# Designing a Minibinder Against a DUF7673 Domain-Containing Protein

The surface covered here is a mostly helical face of the target: a greasy, partly aromatic center, edged by charged and polar residues. The target is a DUF7673 domain-containing protein from Comamonadaceae, and the binder is a 78-residue helical minibinder. The structures are modelled, and each effect on binding is a computed judgement, based on how a structure prediction model rated the interface; nothing was measured.

Target sequence: MTSITHRQASATDPLRALVQFFILATCQDHGGARVAARLLLGLYNGTRFPFDLNDLRGLDAENLQLALTLLQFDARPQMEVHQWLNQMYGRTDFGMRFEHMAHAWKLKGRCKKEHLDPVPRLRWDGDAEGSQA

Starting design: MTEEEREEALRVFVAGALESLKRYAAAGEDVDPSVIEKLERFKNEPGAVREALEDPAIARELFGALDYVIDVFLRRNR

In silico complex, binder last:
Amino acid sequence: MTSITHRQASATDPLRALVQFFILATCQDHGGARVAARLLLGLYNGTRFPFDLNDLRGLDAENLQLALTLLQFDARPQMEVHQWLNQMYGRTDFGMRFEHMAHAWKLKGRCKKEHLDPVPRLRWDGDAEGSQA
Amino acid sequence: MTEEEREEALRVFVAGALESLKRYAAAGEDVDPSVIEKLERFKNEPGAVREALEDPAIARELFGALDYVIDVFLRRNR
């Protein structure tokens, strides 16, 4: 019996799923927490924090259902996930809480050019103009 | 995350939950005063939030109080 799970995911409002996932990501220390943090950061800013869909394979059935509920909810957002948390808990700083979560989990994600094989550059106007410096 | 980072995150939730429930009660919502008392204890007693991170029974109590805030929030949209 899991004492930290109060409600079945199939009956859960998406906002409850958001809070449960944020608590998992920031207040608990087990295998799903890192995946929850990565997913939430992807919803918050997918450009800075791209989410690897393969990470869903690491969630148990209950947490997978929460993740799917969140994905469906945020596909047509009325406001951003951190703004929902601000409204529910009377704060203005959940955006900063997401940034702290990214820092705390040491999440970085951008491809470095040094890991790429050279690829011929597509030609277009201006390719022949030199740059100085 | 470190224990200190988890504790701080949980304190943010406690402070926000307490403020929200007090505001709802002042506005006439049916808010269980025992939940407000519980959150005040977690906010004001040194080490109480840390104990929730270490003891599953205390965690259940705290997370139940945080979840209650969602119930009140959702009722406002009836």
């Amino acid at each position: 019996m899991t004492s930290i799970t109060h409600r079945q995911a199939s009956a859960t409002d998406p906002l409850r799923a958001l809070v449960q996932f944020f608590i998992l990501a920031t207040c608990q220390d087990h295998g799903g927490a890192r995946v929850a943090a990565r997913l939430l950061l992807g919803l918050y800013n997918g450009t800075r924090f791209p989410f690897d869909l393969n990470d869903l394979r690491g969630l148990d059935a209950e947490n997978l259902q929460l993740a799917l509920t969140l994905l469906q909810f945020d596909a047509r957002p009325q406001m951003e996930v951190h703004q929902w948390l601000n409204q529910m808990y009377g704060r203005t700083d959940f955006g900063m809480r997401f940034e702290h979560m990214a820092h705390a989990w040491k999440l970085k994600g951008r491809c470095k050019k040094e890991h790429l094989d050279p690829v011929p550059r597509l030609r277009w106007d201006g390719d022949a103009e030199g740059s100085q410096a | 995350m470190t224990e200190e980072e988890r504790e701080e995150a949980l304190r943010v939730f406690v402070a926000g939950a307490l403020e929200s429930l007090k505001r709802y009660a002042a506005a006439g919502e049916d808010v269980d005063p025992s939940v407000i008392e519980k959150l005040e204890r977690f906010k004001n007693e040194p080490g109480a939030v840390r104990e929730a991170l270490e003891d599953p029974a205390i965690a259940r109590e705290l997370f139940g109080a945080l979840d209650y805030v969602i119930d009140v929030f959702l009722r406002r949209n009836r």

At the center of the target's face lie Phe22, Ile23, Tyr89 and Phe94. The binder's helix 1 lays Phe13 against all four, while its neighbors Ala9 and Leu10 touch target Thr26 and Cys27. Binder Arg6 forms a salt bridge with target Asp29, and binder Ser20 hydrogen-bonds to the target backbone at Met88 and Gly90.

The binder's helix 4 covers the other side. Its Phe73 rests on target Leu15, Gln87 and Met88, Ile70 on target Arg16 and Val19, and Phe63 on target Ile23. Binder Asp67 and Asp71 both form salt bridges with target Arg7 and Arg16. This design is the first current lead.

## F13W + R23Q

This variant put tryptophan at the center of helix 1 and glutamine near its end, and it was far inferior to the current lead by the score. Trp13 kept all of Phe13's target contacts and added Val19. Arg23 had only grazed target Gly90, and Gln23 lost even that. The larger tryptophan may fit this crowded aromatic site poorly, though the two edits were not separated. The lead was unchanged.

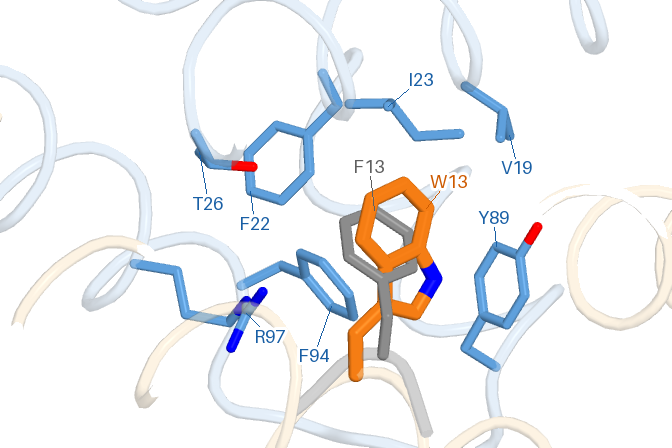
Close-up of F13W, with the old side chain in gray, the new one in orange and the target's Val19, Phe22, Ile23, Thr26, Tyr89, Phe94 and Arg97 in blue. The close-ups each come from a single predicted structure, whose polar contacts are dashed; the text goes by what most predictions agree on, which may be fewer bonds.

## R23T + D71E

With threonine at 23 and glutamate at 71, predicted affinity was about level with the current lead, which stayed in place. Asp71's salt bridges to target Arg7 and Arg16 disappeared, and Glu71 only grazed target His6 and Ser10. Thr23 had no steady contact. Binder Asp67, still paired with the same two arginines, may have covered for the loss.

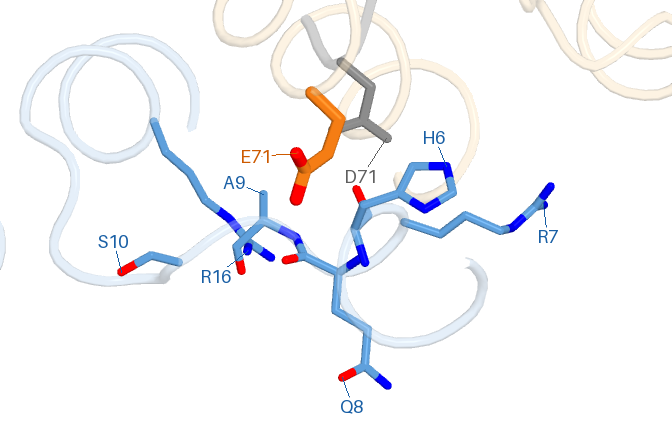
Close-up of D71E, with the target's His6, Arg7, Gln8, Ala9, Ser10 and Arg16.

## L10K + A15L

Lysine at 10 and leucine at 15, both on helix 1, left predicted binding essentially unchanged, so neither edit was carried forward. Lys10 still rested on target Cys27, as Leu10 had, and added a hydrogen bond to that residue's backbone. Position 15 only brushed target Arg91 before and after. Lysine's long chain probably let it keep the contact with Cys27 despite its charge.

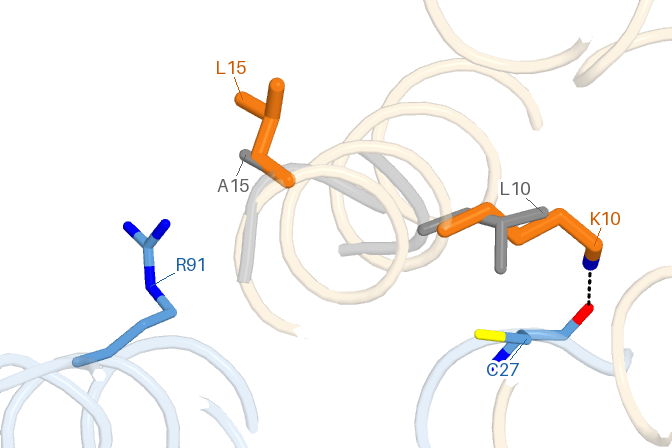
Close-up of L10K and A15L, with the target's Cys27 and Arg91.

## A15E + A17I

Here glutamate replaced Ala15 and isoleucine replaced Ala17; the variant came out far behind in the prediction, and the lead stood. Ala17 is a small residue lying against target Tyr89, and Ala15 sits near target Arg91. The model could not place this variant with confidence, so its new contacts cannot be read. One possibility is that isoleucine is too bulky beside Tyr89, but the pair leaves that open.

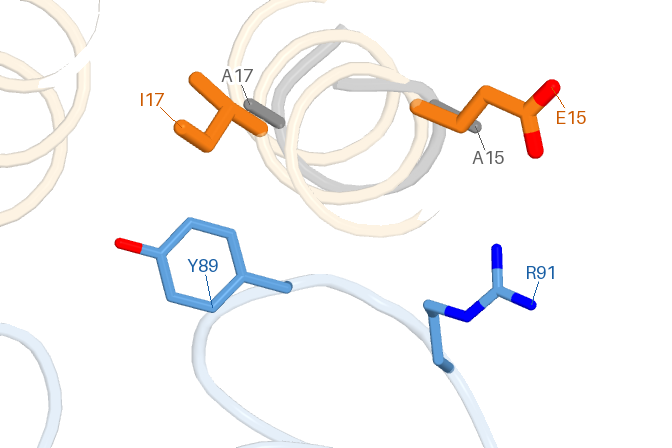
Close-up of A17I and A15E, with the variant laid onto the earlier design's pose and the target's Tyr89 and Arg91 shown.

## I70T + F73L

Threonine at 70 and leucine at 73, both on helix 4, were together predicted to impair binding severely, and the lead was kept. In the lead, Ile70 covered target Arg16 and Val19, while Phe73 covered target Leu15, Gln87 and Met88. No reliable placement emerged for the variant. Both edits trim greasy surface, and threonine adds polarity, which may have weakened this side of the interface.

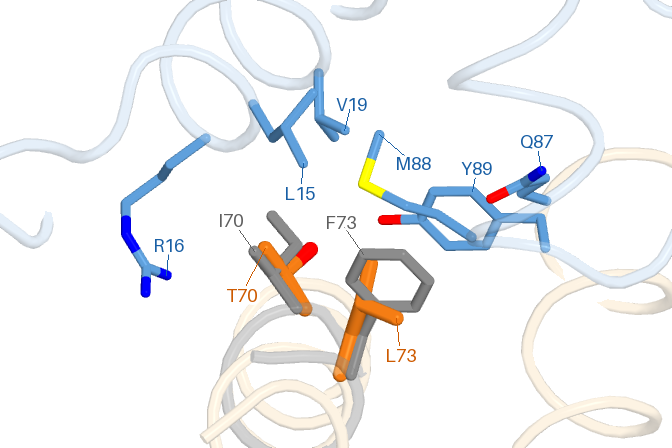
Close-up of F73L and I70T, with the variant laid onto the earlier design's pose and the target's Leu15, Arg16, Val19, Gln87, Met88 and Tyr89 shown.

## A9L + A15S

Leucine at 9 and serine at 15 gave no real change in predicted affinity, and the lead was retained. Ala9 had touched only target Thr26; Leu9 also reached Phe22 and Arg97. Against that, binder Met1 lost target Trp105 and binder Arg6 lost its contact with target Asp29. Gains and losses may roughly have cancelled. Ser15, like Ala15, just brushed target Arg91.

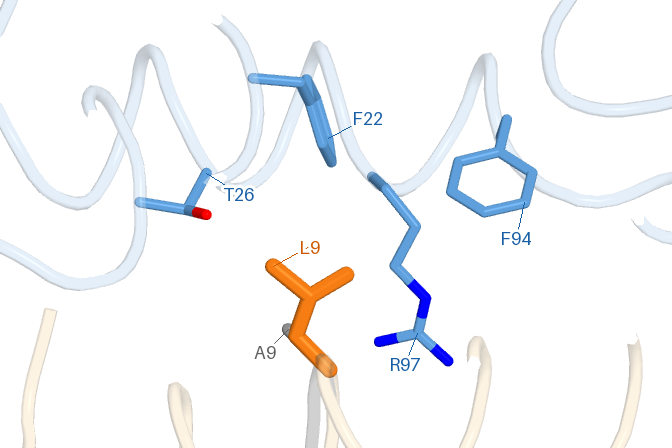
Close-up of A9L, with the old binder laid onto the new pose and the target's Phe22, Thr26, Phe94 and Arg97 shown.

## E5I + L10I

Isoleucine at both 5 and 10 produced a large predicted loss, leaving the lead as it was. Ile5 still touched target Ala104, and Ile10 still touched target Cys27. Elsewhere, binder Glu8 even gained a salt bridge with target Arg97. The contacts do not explain the drop, and nothing here shows which isoleucine mattered.

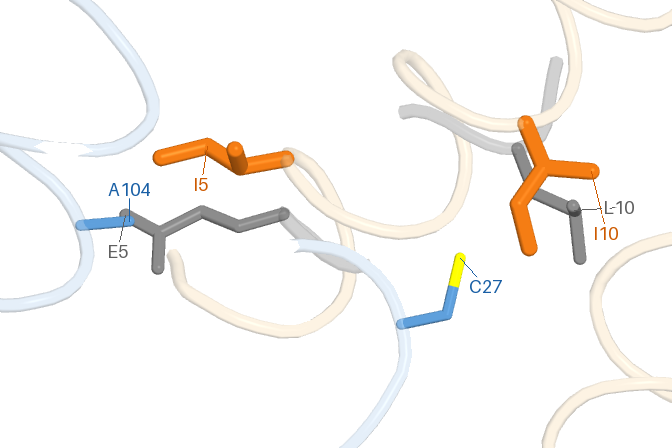
Close-up of E5I and L10I, with the target's Cys27 and Ala104.

## A9L

Leucine at 9, now as a single edit, again scored about the same as the current lead and was not carried forward. It made the same contacts with target Phe22, Thr26 and Arg97. Binder Met1, Arg6 and Val12 each lost a contact, with target Trp105, Asp29 and Arg97 respectively. The added greasy surface at 9 seems to have been offset by these losses.

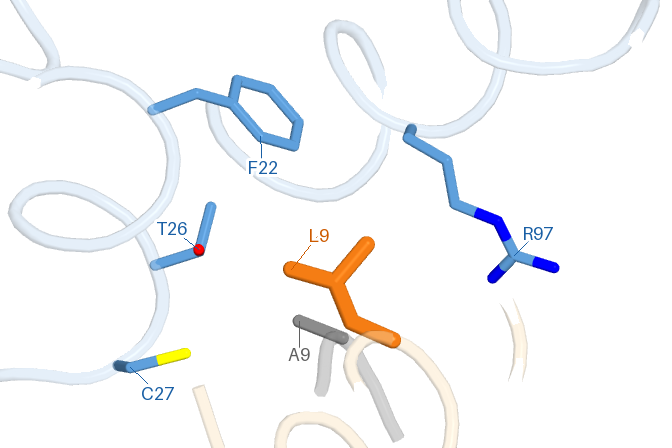
Close-up of A9L, with the target's Phe22, Thr26, Cys27 and Arg97.

## F13Y + D67E

Tyrosine at 13 and glutamate at 67 made a variant far inferior by the score, and the lead held. Tyr13 kept target Phe22 but lost Ile23, Tyr89 and Phe94, gaining a hydrogen bond to Thr26. Glu67 exchanged Asp67's salt bridges with target Arg7 and Arg16 for contact with Gln20. The added hydroxyl may suit this greasy pocket badly, but the change at 67 could also have contributed.

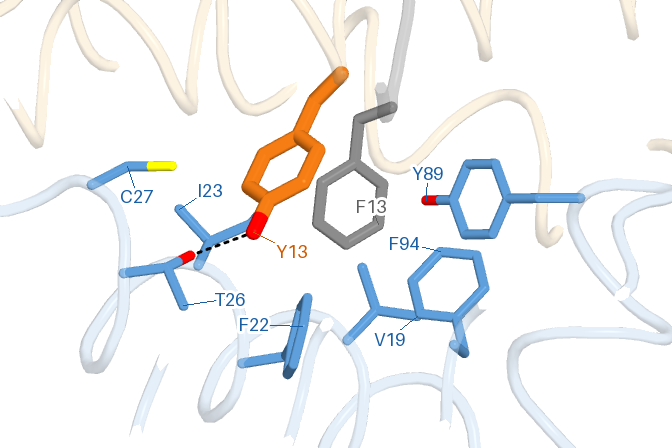
Close-up of F13Y, with the target's Val19, Phe22, Ile23, Thr26, Cys27, Tyr89 and Phe94.

## D67Q

Glutamine at 67 was predicted to impair binding, a plain loss, and Asp67 stayed in the lead. The salt bridges with target Arg7 and Arg16 gave way to a single hydrogen bond with Arg16. Because this edit stood alone, the loss belongs to it in this background. Giving up a negative charge beside two arginines is a likely reason.

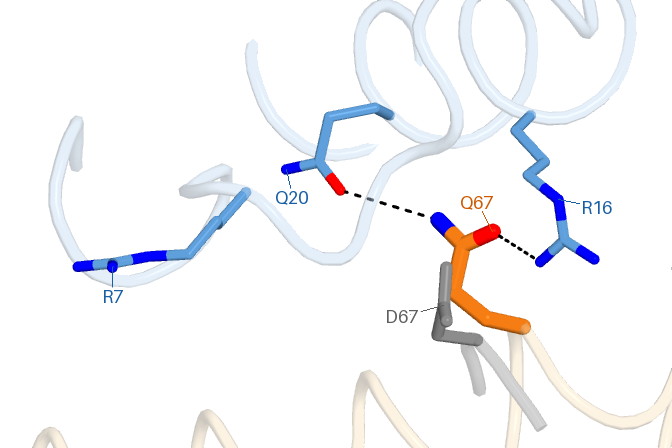
Close-up of D67Q, with the target's Arg7, Arg16 and Gln20.

## R60T

Threonine for Arg60 on helix 4 left the variant level with the current lead in the prediction, and the lead was not replaced. Neither side chain had a steady contact with the target. That fits the flat result: this position seems to lie outside the working interface.

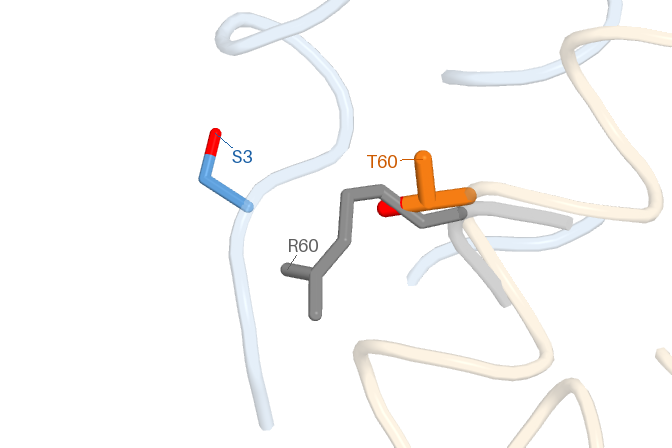
Close-up of R60T, with the target's Ser3.

## R6M + G16V

Methionine at 6 and valine at 16 put the variant far behind in the prediction, so the lead was unchanged. Met6 still touched target Cys27, Gln28 and Asp29 but lost Arg6's salt bridge with Asp29. Val16 pressed on target Tyr89 and Arg91, which Gly16 had only grazed, while binder Val12 lost Arg91 and Arg97. Extra bulk at 16 may have disturbed the fit, though the lost charge at 6 cannot be excluded.

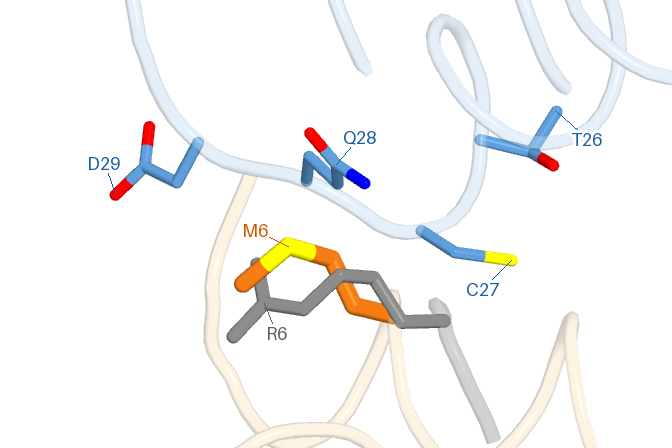
Close-up of R6M, with the target's Thr26, Cys27, Gln28 and Asp29.

## A9G + G16N

Glycine at 9 and asparagine at 16 brought another large predicted loss; the lead remained. Gly9 gave up Ala9's contact with target Thr26. Asn16 gained a hydrogen bond to target Arg91, but binder Val12 lost that arginine and the binder's backbone at Leu66 lost its hydrogen bond to target Tyr89. As with valine, a side chain larger than glycine's at 16 may be hard to accommodate, but the loss at 9 is mixed in.

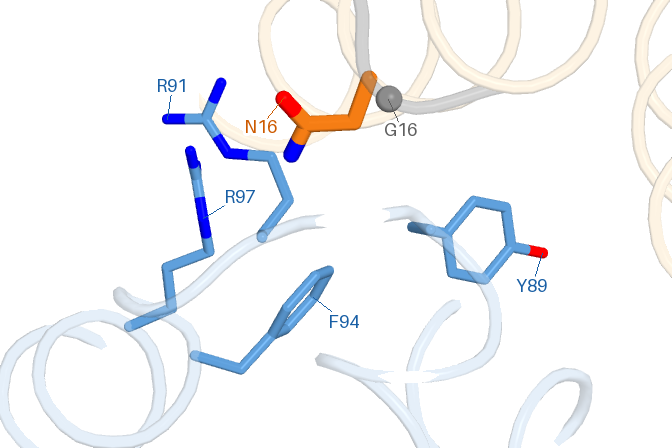
Close-up of G16N, with the target's Tyr89, Arg91, Phe94 and Arg97.

## I70V + L74N

Valine at 70 and asparagine at 74 came out ahead in the prediction, a plain gain, and both edits were carried forward. Val70 kept target Arg16 and Val19 and added Leu15. Asn74 replaced Leu74's contact with target Asp13 by a hydrogen bond, and binder Asp67 gained one with target Gln20. A polar side chain probably suits the charged Asp13 better than leucine, but the two edits' shares are unknown.

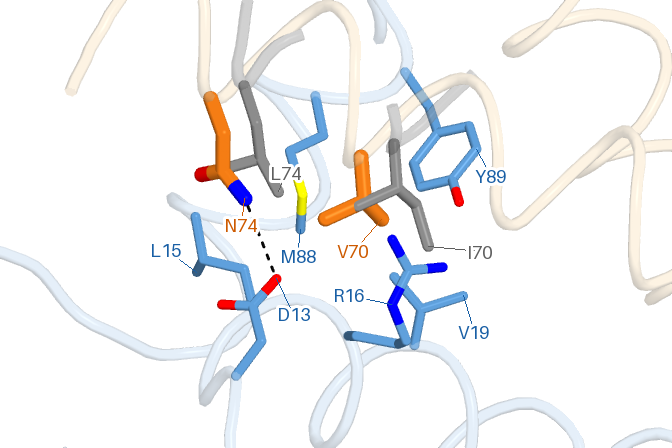
Close-up of I70V and L74N, with the target's Asp13, Leu15, Arg16, Val19, Met88 and Tyr89.

## F63M + D67Q

On this new lead, methionine at 63 and glutamine at 67 were together predicted to improve binding plainly, and the variant became the current lead. Phe63 had touched target Ile23 and Gln28; Met63 touched Ile23 and Gln20. Gln67 lost Asp67's salt bridge with target Arg16 but hydrogen-bonded to that residue's backbone. Methionine's long, greasy chain may suit this site. D67Q alone had scored worse on the starting design, but the background had since changed, so the gain cannot be assigned.

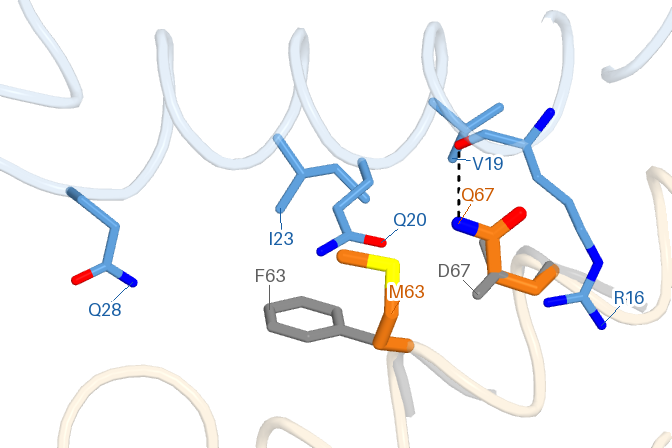
Close-up of D67Q and F63M, with the target's Arg16, Val19, Gln20, Ile23 and Gln28.

## I58L

Leucine for Ile58, at the start of helix 4, made no difference to speak of in predicted affinity, and the lead stayed. Neither residue had a steady contact with the target. Swapping one greasy side chain for another of equal size, away from the interface, would be expected to change little.

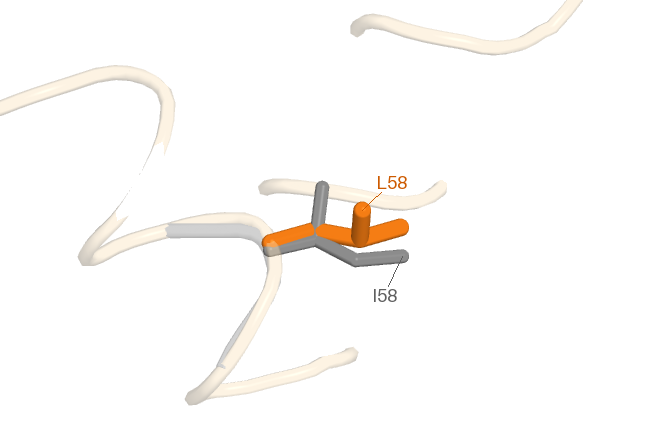
Close-up of I58L, with the old binder laid onto the new pose and no target residue close enough to be drawn.

## M63I + F73Y

Isoleucine at 63 and tyrosine at 73 gave a variant inferior by the score, a plain loss, so Met63 and Phe73 remained. Ile63 kept target Ile23 but lost Gln20. Tyr73 held all of Phe73's contacts, with target Leu15, Trp84, Gln87 and Met88, and added a hydrogen bond to Gln87. The shorter isoleucine's lost reach is one plausible cause; a cost from tyrosine's polarity is another.

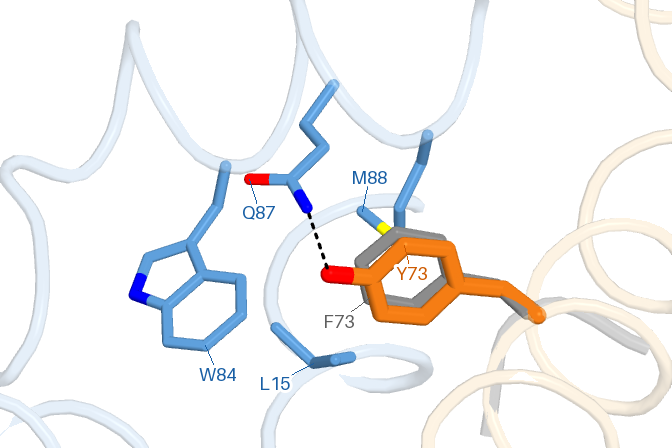
Close-up of F73Y, with the target's Leu15, Trp84, Gln87 and Met88.

## A9S + L66M

With serine at 9 and methionine at 66, predicted affinity was plainly lower, and the lead was kept. Ser9 only grazed target Thr26, losing Ala9's light touch on Cys27. Met66 gained contact with target Ile23 and Tyr89, and the binder's backbone there kept its hydrogen bond to Tyr89. Serine's polarity may be unwelcome beside this greasy surface, but the pair does not settle it.

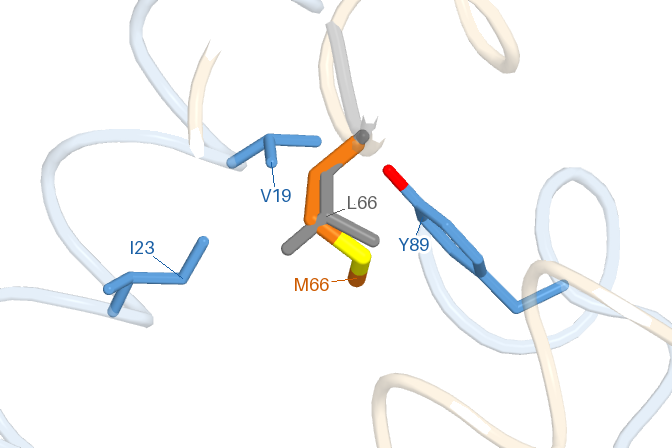
Close-up of L66M, with the target's Val19, Ile23 and Tyr89.

## A9L on the newer background

Leucine at 9, as a single edit on the current lead, was now predicted to improve binding, a plain gain, and it was carried forward. Leu9 rested on target Phe22 and Thr26, where Ala9 had only grazed Thr26 and Cys27. Binder Met1 also gained target His100, though binder Phe13 lost Leu85 and Ser20 lost its hydrogen bond to the backbone of Gly90. More greasy contact probably helped; why the same edit was neutral on the starting design is not clear from the contacts.

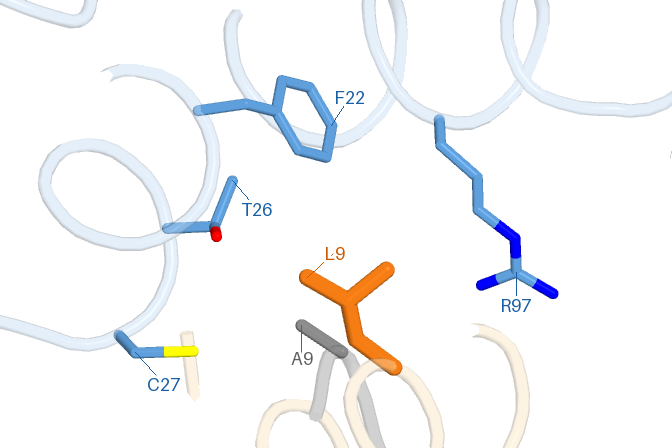
Close-up of A9L, with the target's Phe22, Thr26, Cys27 and Arg97.

## The best design

The last lead is the overall best. It carries A9L, F63M, D67Q, I70V and L74N, and its predicted affinity is far higher than the starting design's.

Final design: MTEEEREELLRVFVAGALESLKRYAAAGEDVDPSVIEKLERFKNEPGAVREALEDPAIARELMGALQYVVDVFNRRNR

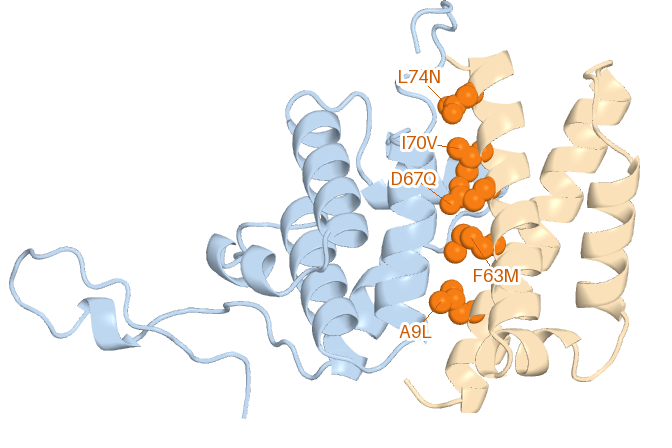
The whole final complex, with the target in pale blue, the binder in pale orange and the side chains that differ from the start as orange spheres.

## What this target wants from a binder

The predictions favor a greasy core with polar contacts at its edge. On helix 1, Phe13 is the central residue, set among target Phe22, Ile23, Tyr89 and Phe94. Both tryptophan and tyrosine there came with large predicted losses, each alongside a second edit. Position 9 favors leucine, which was neutral at first and helpful later; glycine and serine appeared only in losing pairs. Small residues look safest at 16 and 17, near target Tyr89, though no edit there was tested alone.

On helix 4, Phe73 should probably stay, since leucine and tyrosine both appeared in losing pairs. Position 70 seems to want a greasy side chain: valine was in a winning pair, threonine in a losing one. Methionine at 63 and asparagine at 74, facing target Asp13, also arrived in winning pairs. Position 67 depends on its surroundings: aspartate was better than glutamine on the starting design, yet glutamine is part of the best one, bonded to the backbone of target Arg16.

Contacts alone are a poor guide. Several variants gained contacts and still fell behind, while D71E lost its salt bridges at no predicted cost. Positions 58 and 60, away from the target, offered nothing either way. The predictions favor keeping the aromatic anchors, adding greasy surface at 9, matching polar groups at the rim, and avoiding bulk where the helix runs close to the target.